Biochemist: Which surface of the target does this binder cover?

Structural biologist: It covers a patch of strands and loops on a bacterial RelE/ParE family toxin from a type II toxin-antitoxin system. The patch is mostly polar, with a phenylalanine at its heart.

Biochemist: Here is the target sequence: MTIEPALSPDTRLRAVFYRASDGVEPVNDFINGLTERHQAAVDDQIERVNLLTVGHPHLPFPFGSQVEGEFRELRCHFGSTLYRILYRRSRQFVVLLHMFTKRTDTIPEGEKRISRDRWEDYRKRMNEQPRTPPRAIGQDAPPRRR

And here is the starting design, a 92-residue minibinder: NEEEQEEQDKSILEVLKGKRKAKSDDEIRQYIKKYMDSDDIVNFLKFLIRQIREGKNIKIATRVSNILTSSYGGKSEKIKKLVKEFLEVISQ

Here is the predicted structure of the unmutated complex.
């Protein structure tokens, strides 16, 4: 089956971590390396994404912003520390691709390239047939901190 | 894409208009300083100039464009170019 039904506009979005073929989840790992206060702030921002729907899929500026094409960013500010999570949607999933601390005025090209490469890896593996059965990325992701 | 960018810029303009009372220039400057990087400023100033050319939201778009150009006019070559475009638009 290569065509899936259209989603209702009321369908809730779900943030999921990009997971590399070796099982590594770079965004999850980045968050786990933060202080407890910063983890809580980032987790709160991610939870706001889970309240969005297919019909209203974006956090408003300044909490979310377009980066390029279908790529967008979540903006997490904590004092002078600026975190960015680059993401792209796959149906109801918000696939969190790359997280970094922003130390320059605008997003460096290298950070965008990482996101594009991970999206291509995600797409390739989600579109493979018959090698890999389809599965929801969230089913395989380690649980985030409660 | 350009539709998502325009929707974002429209929503920013609505915030800057204020709700119960107009925001002061200082409130607008503080919002821009806190939340907008140079790419955001470039995109928003392009949007504001387009609004003025189309005869939409002229008062607020001109006011915010004046704030952006006076505060950030020398920050990058892209913004310098937009300053020239803004000055051209308002001189007509």
């Amino acid at each position: 089956m290569t065509i899936e039904p259209a989603l209702s506009p009321d369908t809730r979005l779900r943030a999921v971590f990009y997971r590399a073929s070796d099982g590594v989840e770079p965004v999850n790992d980045f968050i786990n390396g933060l202080t407890e206060r910063h983890q809580a702030a980032v987790d709160d921002q991610i939870e706001r994404v889970n309240l969005l729907t297919v019909g209203h899929p974006h956090l408003p500026f300044p909490f979310g912003s377009q980066v390029e094409g279908e790529f967008r960013e979540l903006r997490c500010h904590f004092g002078s520390t600026l975190y960015r999570i680059l993401y792209r949607r796959s149906r109801q999933f918000v696939v969190l691709l790359h997280m970094f601390t922003k130390r320059t005025d605008t997003i460096p090209e290298g950070e965008k390239r990482i996101s594009r490469d991970r999206w291509e890896d995600y797409r390739k593996r989600m579109n493979e047939q018959p090698r890999t059965p389809p599965r929801a990325i969230g089913q395989d992701a380690p649980p985030r901190r409660r | 894409n350009e539709e998502e960018q325009e929707e974002q810029d429209k929503s920013i303009l609505e915030v800057l208009k204020g709700k119960r009372k107009a925001k002061s220039d200082d409130e607008i400057r503080q919002y821009i300083k806190k939340y907008m990087d140079s790419d955001d400023i470039v995109n928003f100033l392009k949007f504001l100039i387009r609004q003025i050319r189309e005869g939409k939201n002229i008062k607020i778009a001109t006011r915010v464009s004046n704030i952006l150009t006076s505060s950030y006019g020398g920050k990058s070559e892209k913004i310098k170019k937009l300053v020239k475009e803004f000055l051209e638009v308002i001189s007509q």

How do they fit together?

Structural biologist: The structures and outcomes here all come from prediction, and none is measured. The binder surrounds the target's Phe61 with Gln8, Ile12, Tyr31, Tyr35, Met36 and Asp40. On one flank, its N-terminus meets the target's His58, Gln66, Gly69 and Arg72. On the other, binder residues 37 to 39 and Lys75 engage the target's loop of Lys102, Asp105 and Thr106.

Biochemist: Call the best design so far the incumbent. Do E4N, Y31M, D39Y and D40E together give better affinity than it has?

Structural biologist: No, predicted affinity is far poorer, and the variant has no reliable docked position. In the incumbent, Glu4 and Asp40 form salt bridges with the target's Arg72 and Arg75, while Tyr31 rests on its Phe61 and Asp39 on its Thr106. With all of these changed, no single substitution can be blamed.

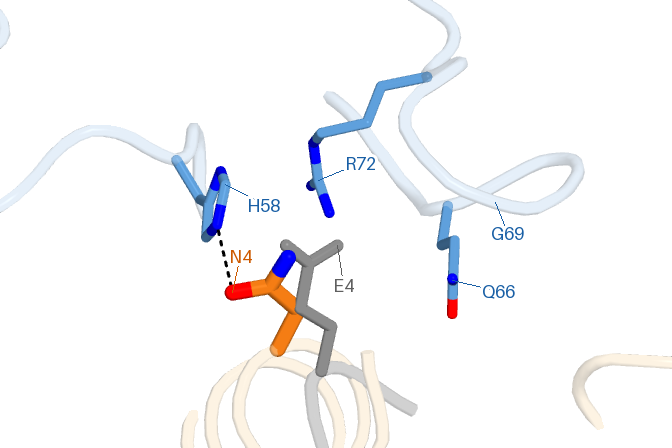
E4N near the target's His58, Gln66, Gly69 and Arg72, with the old side chain gray, the new one orange and target residues blue. Each close-up shows one of several predicted models, with close polar atoms joined by dashes; the text counts only contacts that most of the models share.

Biochemist: Does D40L leave affinity intact?

Structural biologist: No, predicted affinity drops. Asp40, in the binder's third helix, both touches the target's Phe61 and pairs with its Arg75. Leucine keeps the ring contact but has no charge to offer the arginine, which suggests that hydrophobic packing cannot replace the salt bridge.

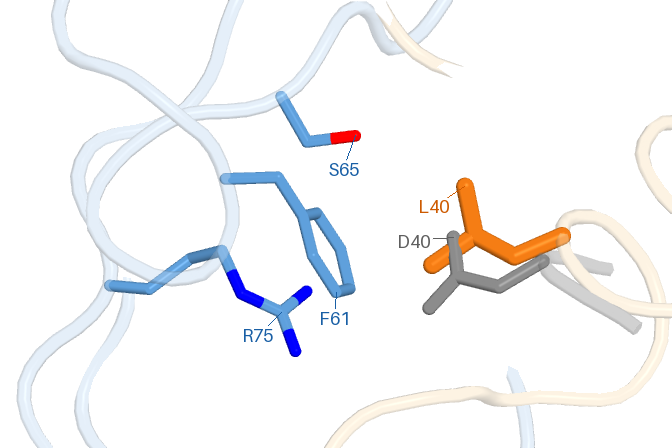
D40L with the target's Phe61, Ser65 and Arg75.

Biochemist: Is the combination of Q5E, Q8R, I12F and R50K neutral for binding?

Structural biologist: No, it is predicted to be very detrimental, with no convincing complex. Binder Gln8 and Ile12 normally lie against the target's Phe61, and Gln8 hydrogen-bonds to its Ser65. Larger side chains might crowd that spot. Gln5 only grazes the target and Arg50 has no steady contact, but their effects cannot be separated out.

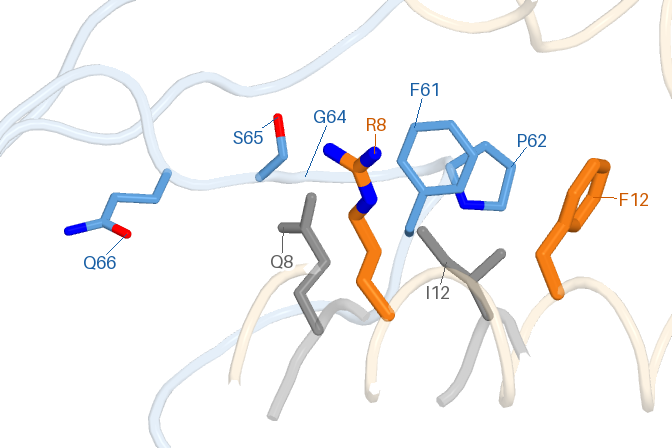
Q8R and I12F with the target's Phe61, Pro62, Gly64, Ser65 and Gln66.

Biochemist: What is the expected outcome of D40Y?

Structural biologist: Binding is likely severely impaired, and the binder no longer docks convincingly. Like leucine, tyrosine gives up the charge that pairs with the target's Arg75. It fares worse still, perhaps because its ring is hard to fit beside Phe61.

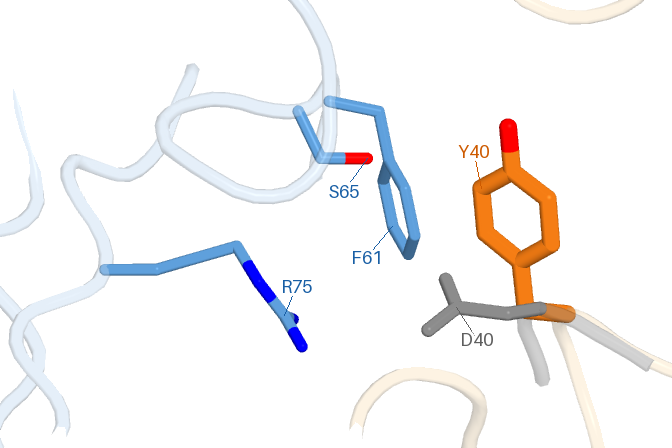
D40Y with the target's Phe61, Ser65 and Arg75.

Biochemist: Do E4A, Y31S, D37E and D40Q improve on the incumbent's affinity?

Structural biologist: No, computed affinity is much poorer, and the placement is uncertain. The variant removes the acids facing the target's Arg72 and Arg75, takes a ring away from its Phe61, and lengthens the loop residue that pairs with its Lys102. Any of these could contribute.

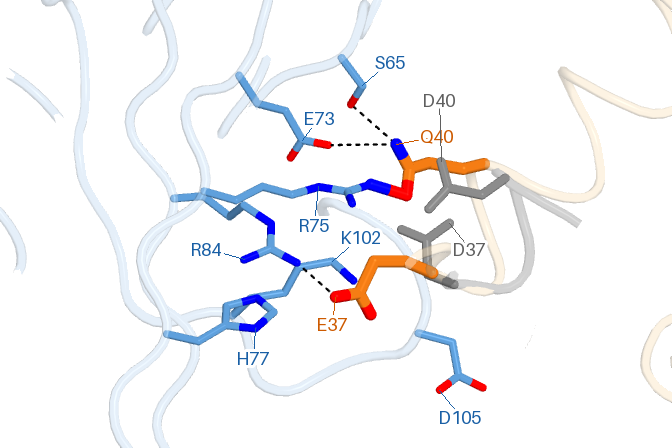
D37E and D40Q with the target's Ser65, Glu73, Arg75, His77, Arg84, Lys102 and Asp105.

Biochemist: Is affinity unchanged by E4D?

Structural biologist: No, predicted affinity actually increases, and this variant becomes the incumbent. The shorter acid, in the binder's first helix, still packs against the target's His58. It loses the salt bridge to Arg72 and sits near the like-charged Glu70, both of which look unfavorable. However, the binder's Asn1 gains a hydrogen bond to Glu70, so a better-seated N-terminus may outweigh those costs.

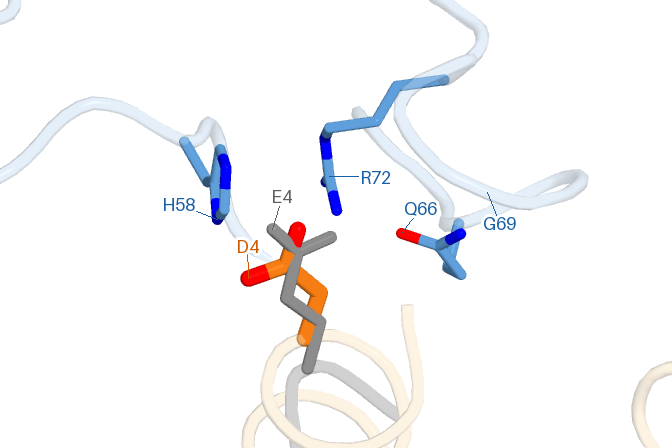
E4D with the target's His58, Gln66, Gly69 and Arg72.

Biochemist: With Asp4 carried forward, is N1L a neutral change?

Structural biologist: No, it is modelled as detrimental. Binder Asn1 hydrogen-bonds through its backbone to the target's Gln66 and Gly69, and also bonds to Glu70. Leucine merely leans on Gly69 and Glu70, and the binder's Gln8 loses a hydrogen bond to the backbone of Gln66. This edge seems to suit a polar residue.

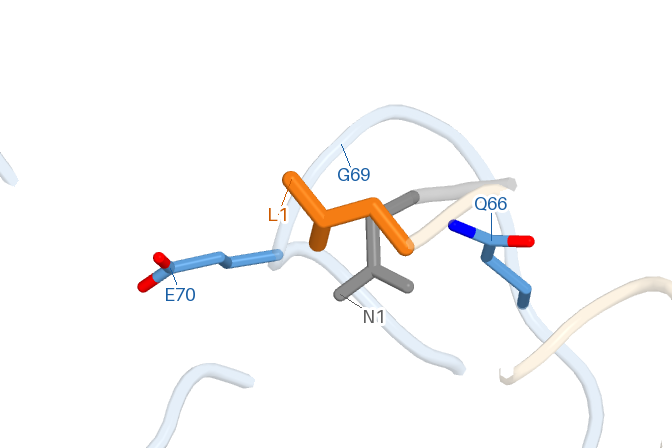
N1L with the target's Gln66, Gly69 and Glu70.

Biochemist: How is Q5D expected to compare with the incumbent?

Structural biologist: Binding is likely impaired. In the incumbent, Gln5 packs against the target's Gln66, which the shorter aspartate hardly reaches. The bond from binder Asn1 to target Glu70 also disappears, so position 5 may help to hold the N-terminus in place.

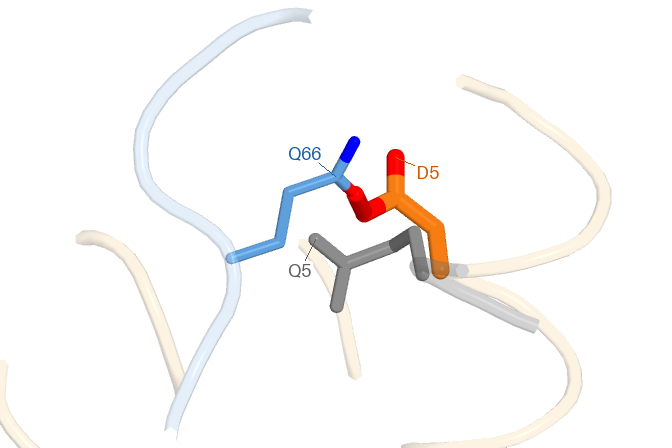
Q5D with the target's Gln66.

Biochemist: Do D4E, Q8R, K19F and M36F give better affinity?

Structural biologist: No, predicted affinity is far poorer, with no dependable binding arrangement. The variant undoes the earlier gain at position 4 and enlarges Gln8 and Met36, both of which touch the target's Phe61. Binder Lys19 has no lasting contact to lose. Crowding around the ring is plausible, though no substitution is isolated here.

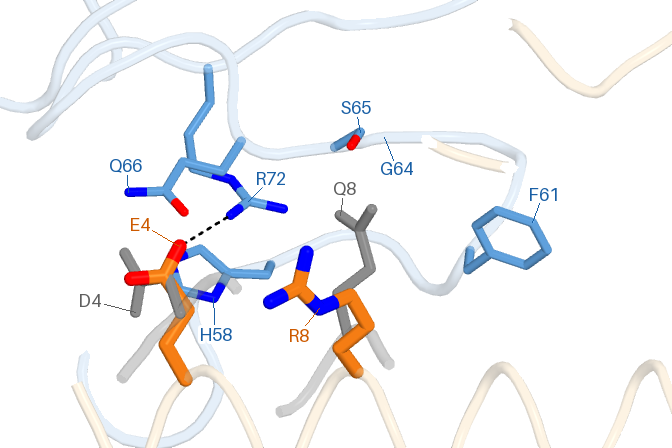
D4E and Q8R with the target's His58, Phe61, Gly64, Ser65, Gln66 and Arg72.

Biochemist: Does N1G preserve affinity?

Structural biologist: No, computed affinity falls. Glycine keeps the backbone hydrogen bonds to the target's Gln66 and Gly69 but loses the bond to Glu70. That suggests the asparagine side chain contributes something the backbone cannot.

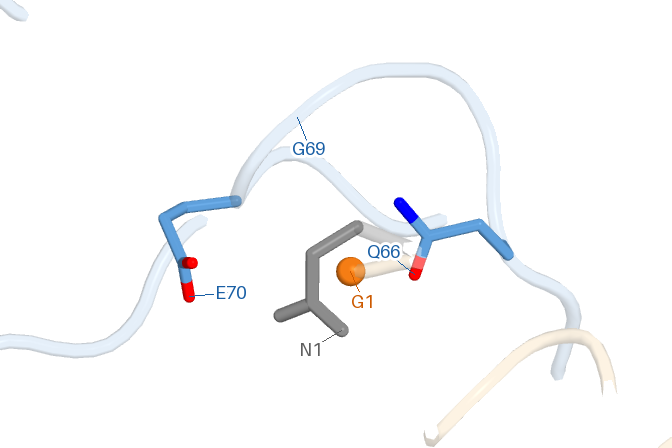
N1G with the target's Gln66, Gly69 and Glu70.

Biochemist: Is Q5K neutral?

Structural biologist: No, it is predicted to be strongly detrimental. Lysine still packs on the target's Gln66, but binder Asn1 loses its bond to Glu70 and binder Gln8 its bond to the Gln66 backbone. Both charges fare worse than glutamine here, possibly because they unsettle the neighboring hydrogen bonds. The binder's Asp4 also moves away from Glu70, yet easing that repulsion does not rescue the variant.

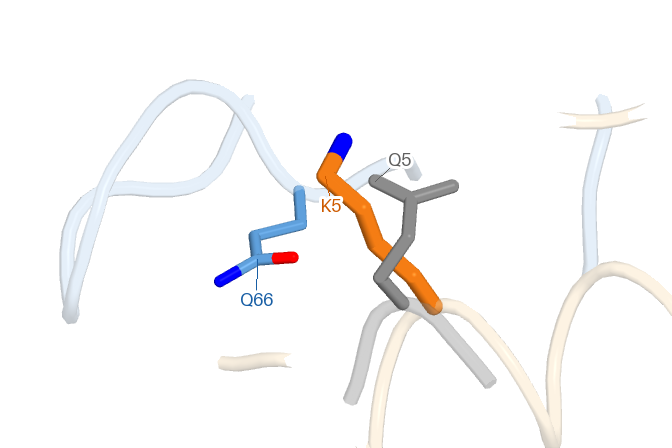
Q5K with the target's Gln66.

Biochemist: What outcome is expected for I12L?

Structural biologist: Binding is likely much impaired. Ile12, in the binder's first helix, packs on the target's Phe61, whereas leucine only brushes it. Further along, Asn1 and Gln8 lose their bonds to the target's Glu70 and Gln66 backbone. The two side chains are isomers, so I infer that the branching pattern matters, and that a poorer fit here shifts the helix.

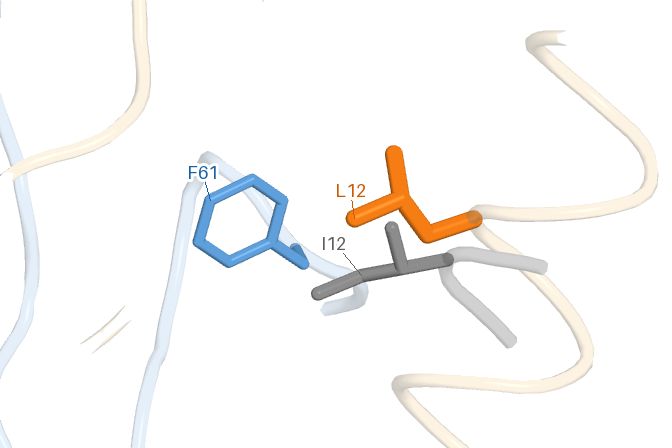
I12L with the target's Phe61.

Biochemist: Does N1D bind more tightly than the incumbent?

Structural biologist: No, its predicted affinity is poorer. The backbone bonds to the target's Gln66 and Gly69 survive, but the bond to Glu70 does not. Aspartate has asparagine's shape, yet lacks the amide hydrogens to donate and would repel a glutamate. Leucine, glycine and aspartate all lack a side-chain donor, which may explain their shared decline.

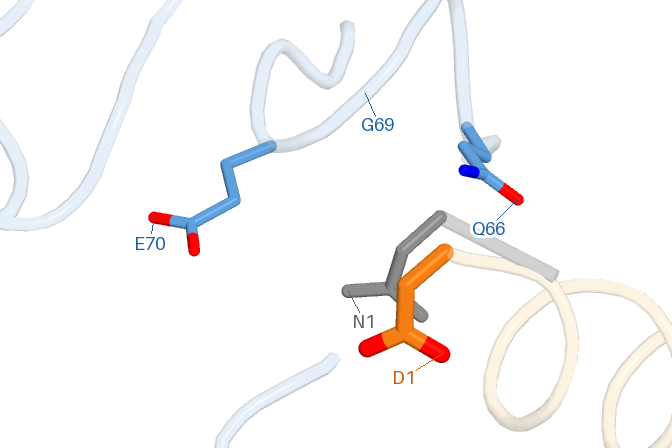
N1D with the target's Gln66, Gly69 and Glu70.

Biochemist: Does affinity hold with M36Y?

Structural biologist: No, modelled affinity drops sharply, and no trustworthy complex emerges. Met36 lies in the loop between the binder's second and third helices, against the target's Phe61. A flexible methionine can mold itself to that ring, while a rigid, broader tyrosine probably cannot.

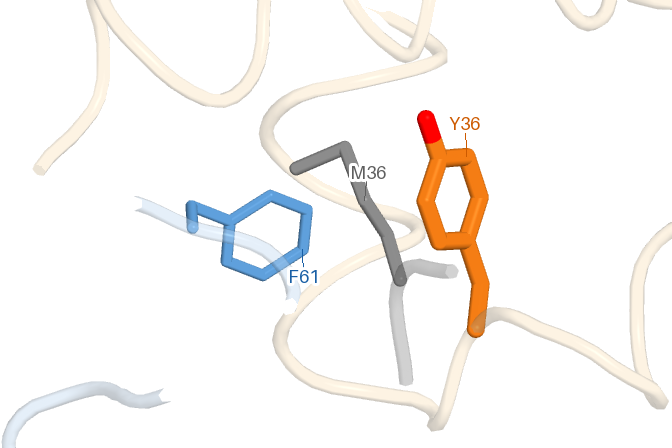
M36Y with the target's Phe61.

Biochemist: Taken together, are N1D, D4E, D40S and K75E neutral?

Structural biologist: No, they are predicted to be highly detrimental, leaving the docking unresolved. N1D is already unfavorable alone, and D4E reverses a gain. D40S removes the acid facing the target's Arg75, while K75E turns the binder's own Lys75, a salt-bridge partner of target Asp105, into a like charge. Their individual shares are unknown.

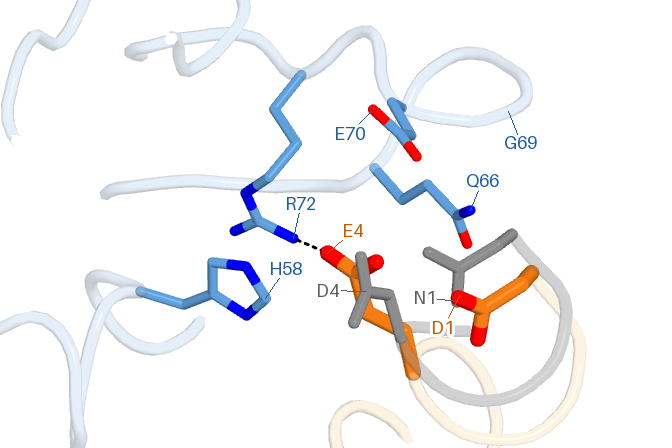
D4E and N1D with the target's His58, Gln66, Gly69, Glu70 and Arg72.

Biochemist: What do the predictions say about I12D?

Structural biologist: Binding is likely greatly impaired, with no settled position on the target. A short, charged side chain replaces the hydrocarbon against the target's Phe61, where shedding its water would be costly. Alongside I12L, this suggests that position 12 needs both nonpolar character and the right shape.

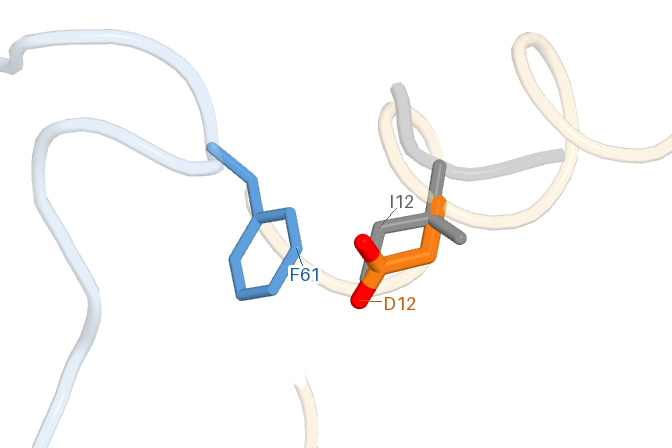
I12D with the target's Phe61.

Biochemist: Do E14K, R20K, S38T and K80R give better affinity than the incumbent has?

Structural biologist: Yes, predicted affinity is better, and this variant takes over as incumbent. Only position 38, at the start of the binder's third helix, steadily contacts the target. Threonine keeps serine's backbone and side-chain hydrogen bonds to the target's Asp105. The contacts do not explain the gain, and no one substitution can take the credit.

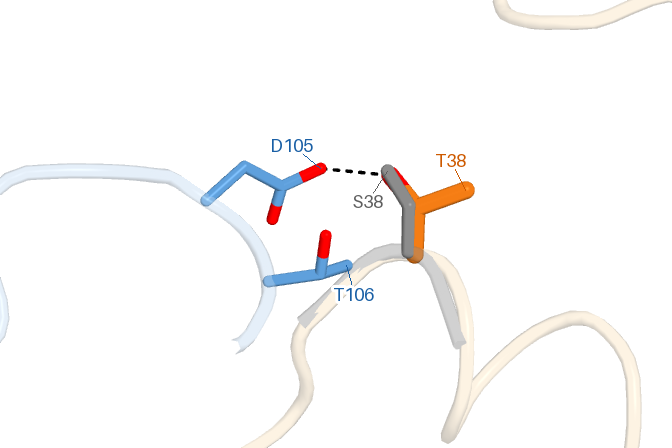
S38T with the target's Asp105 and Thr106.

Biochemist: With those four carried forward too, do N1S, D4F, Y31M and M36I leave affinity intact?

Structural biologist: No, predicted affinity falls steeply, and the binder cannot be placed with confidence. Asn1 and Asp4 normally sit by the target's Glu70 and His58, and Tyr31 and Met36 by its Phe61. The variant alters both regions at once, so either or both could be responsible.

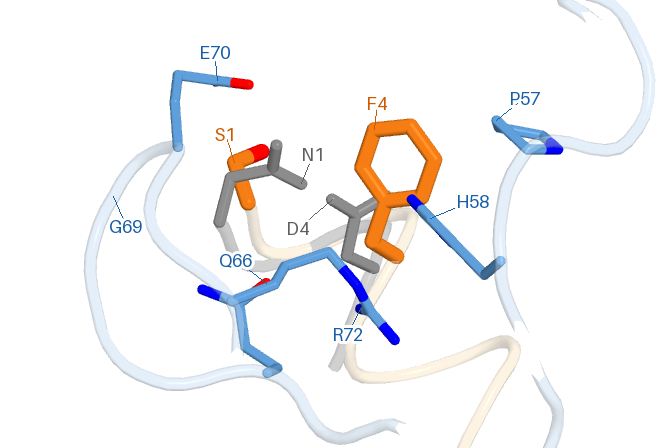
D4F and N1S, with the variant laid onto the earlier design's pose, beside the target's Pro57, His58, Gln66, Gly69, Glu70 and Arg72.

Biochemist: Is Q8L neutral for binding?

Structural biologist: No, it is computed to be very detrimental, with no credible bound arrangement. Binder Gln8 packs on the target's Phe61 and Ser65 while hydrogen-bonding to Ser65 and the backbone of Gln66. Leucine might suit the ring, but it cannot make those bonds, which probably help to anchor the first helix.

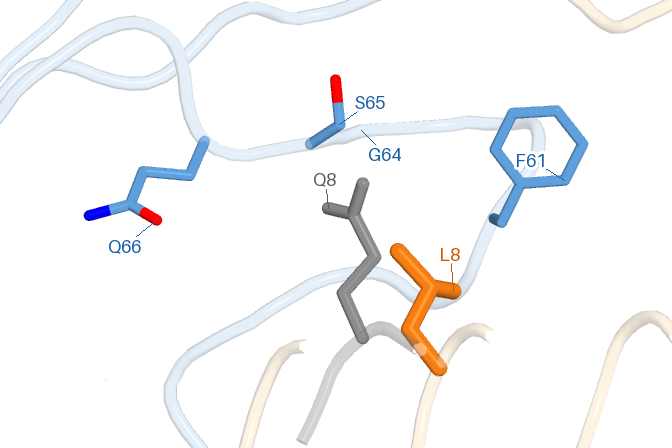
Q8L with the target's Phe61, Gly64, Ser65 and Gln66.

Biochemist: Which design is best overall?

Structural biologist: The one carrying E4D, E14K, R20K, S38T and K80R. It is predicted to bind far better than the starting design, and its interface is modelled with confidence. Its sequence is: NEEDQEEQDKSILKVLKGKKKAKSDDEIRQYIKKYMDTDDIVNFLKFLIRQIREGKNIKIATRVSNILTSSYGGKSEKIRKLVKEFLEVISQ

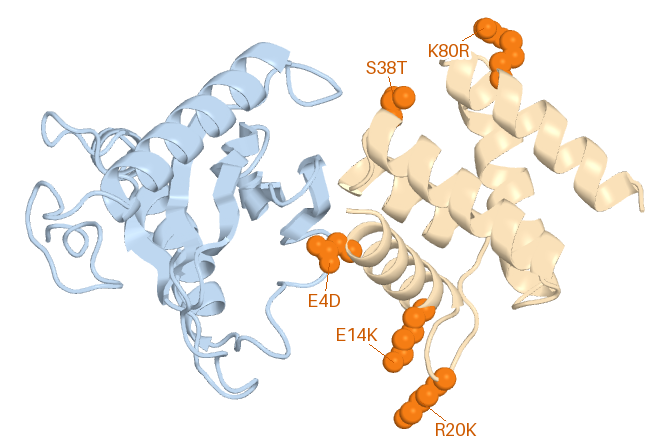
The whole final complex, with the target pale blue, the binder pale orange and the side chains that differ from the start as orange spheres.

Biochemist: So what does this target want from a binder?

Structural biologist: The predictions favor a close fit around the target's Phe61, with isoleucine at binder position 12 and methionine at 36. Tyr31 and Tyr35 complete that cradle, although neither is varied alone. At its rim, they favor residues that both pack and make polar contacts: Gln8 for the target's Ser65 and Gln66, and Asp40 for its Arg75.

At the binder's N-terminus, they favor asparagine at position 1 as a donor to the target's Glu70, aspartate over glutamate at 4, and neutral glutamine at 5. On the other flank, the best design keeps Asp37 paired with the target's Lys102, Asp39 against its Thr106, and Thr38 and Lys75 bonded to its Asp105, though the separate value of each is untested.

The predictions argue against tyrosine at 36 or 40, leucine in place of the polar residues at 1, 8 or 40, and a charge at 5 or 12. Even an exchange as mild as isoleucine to leucine beside the target's Phe61 is expected to cost a great deal.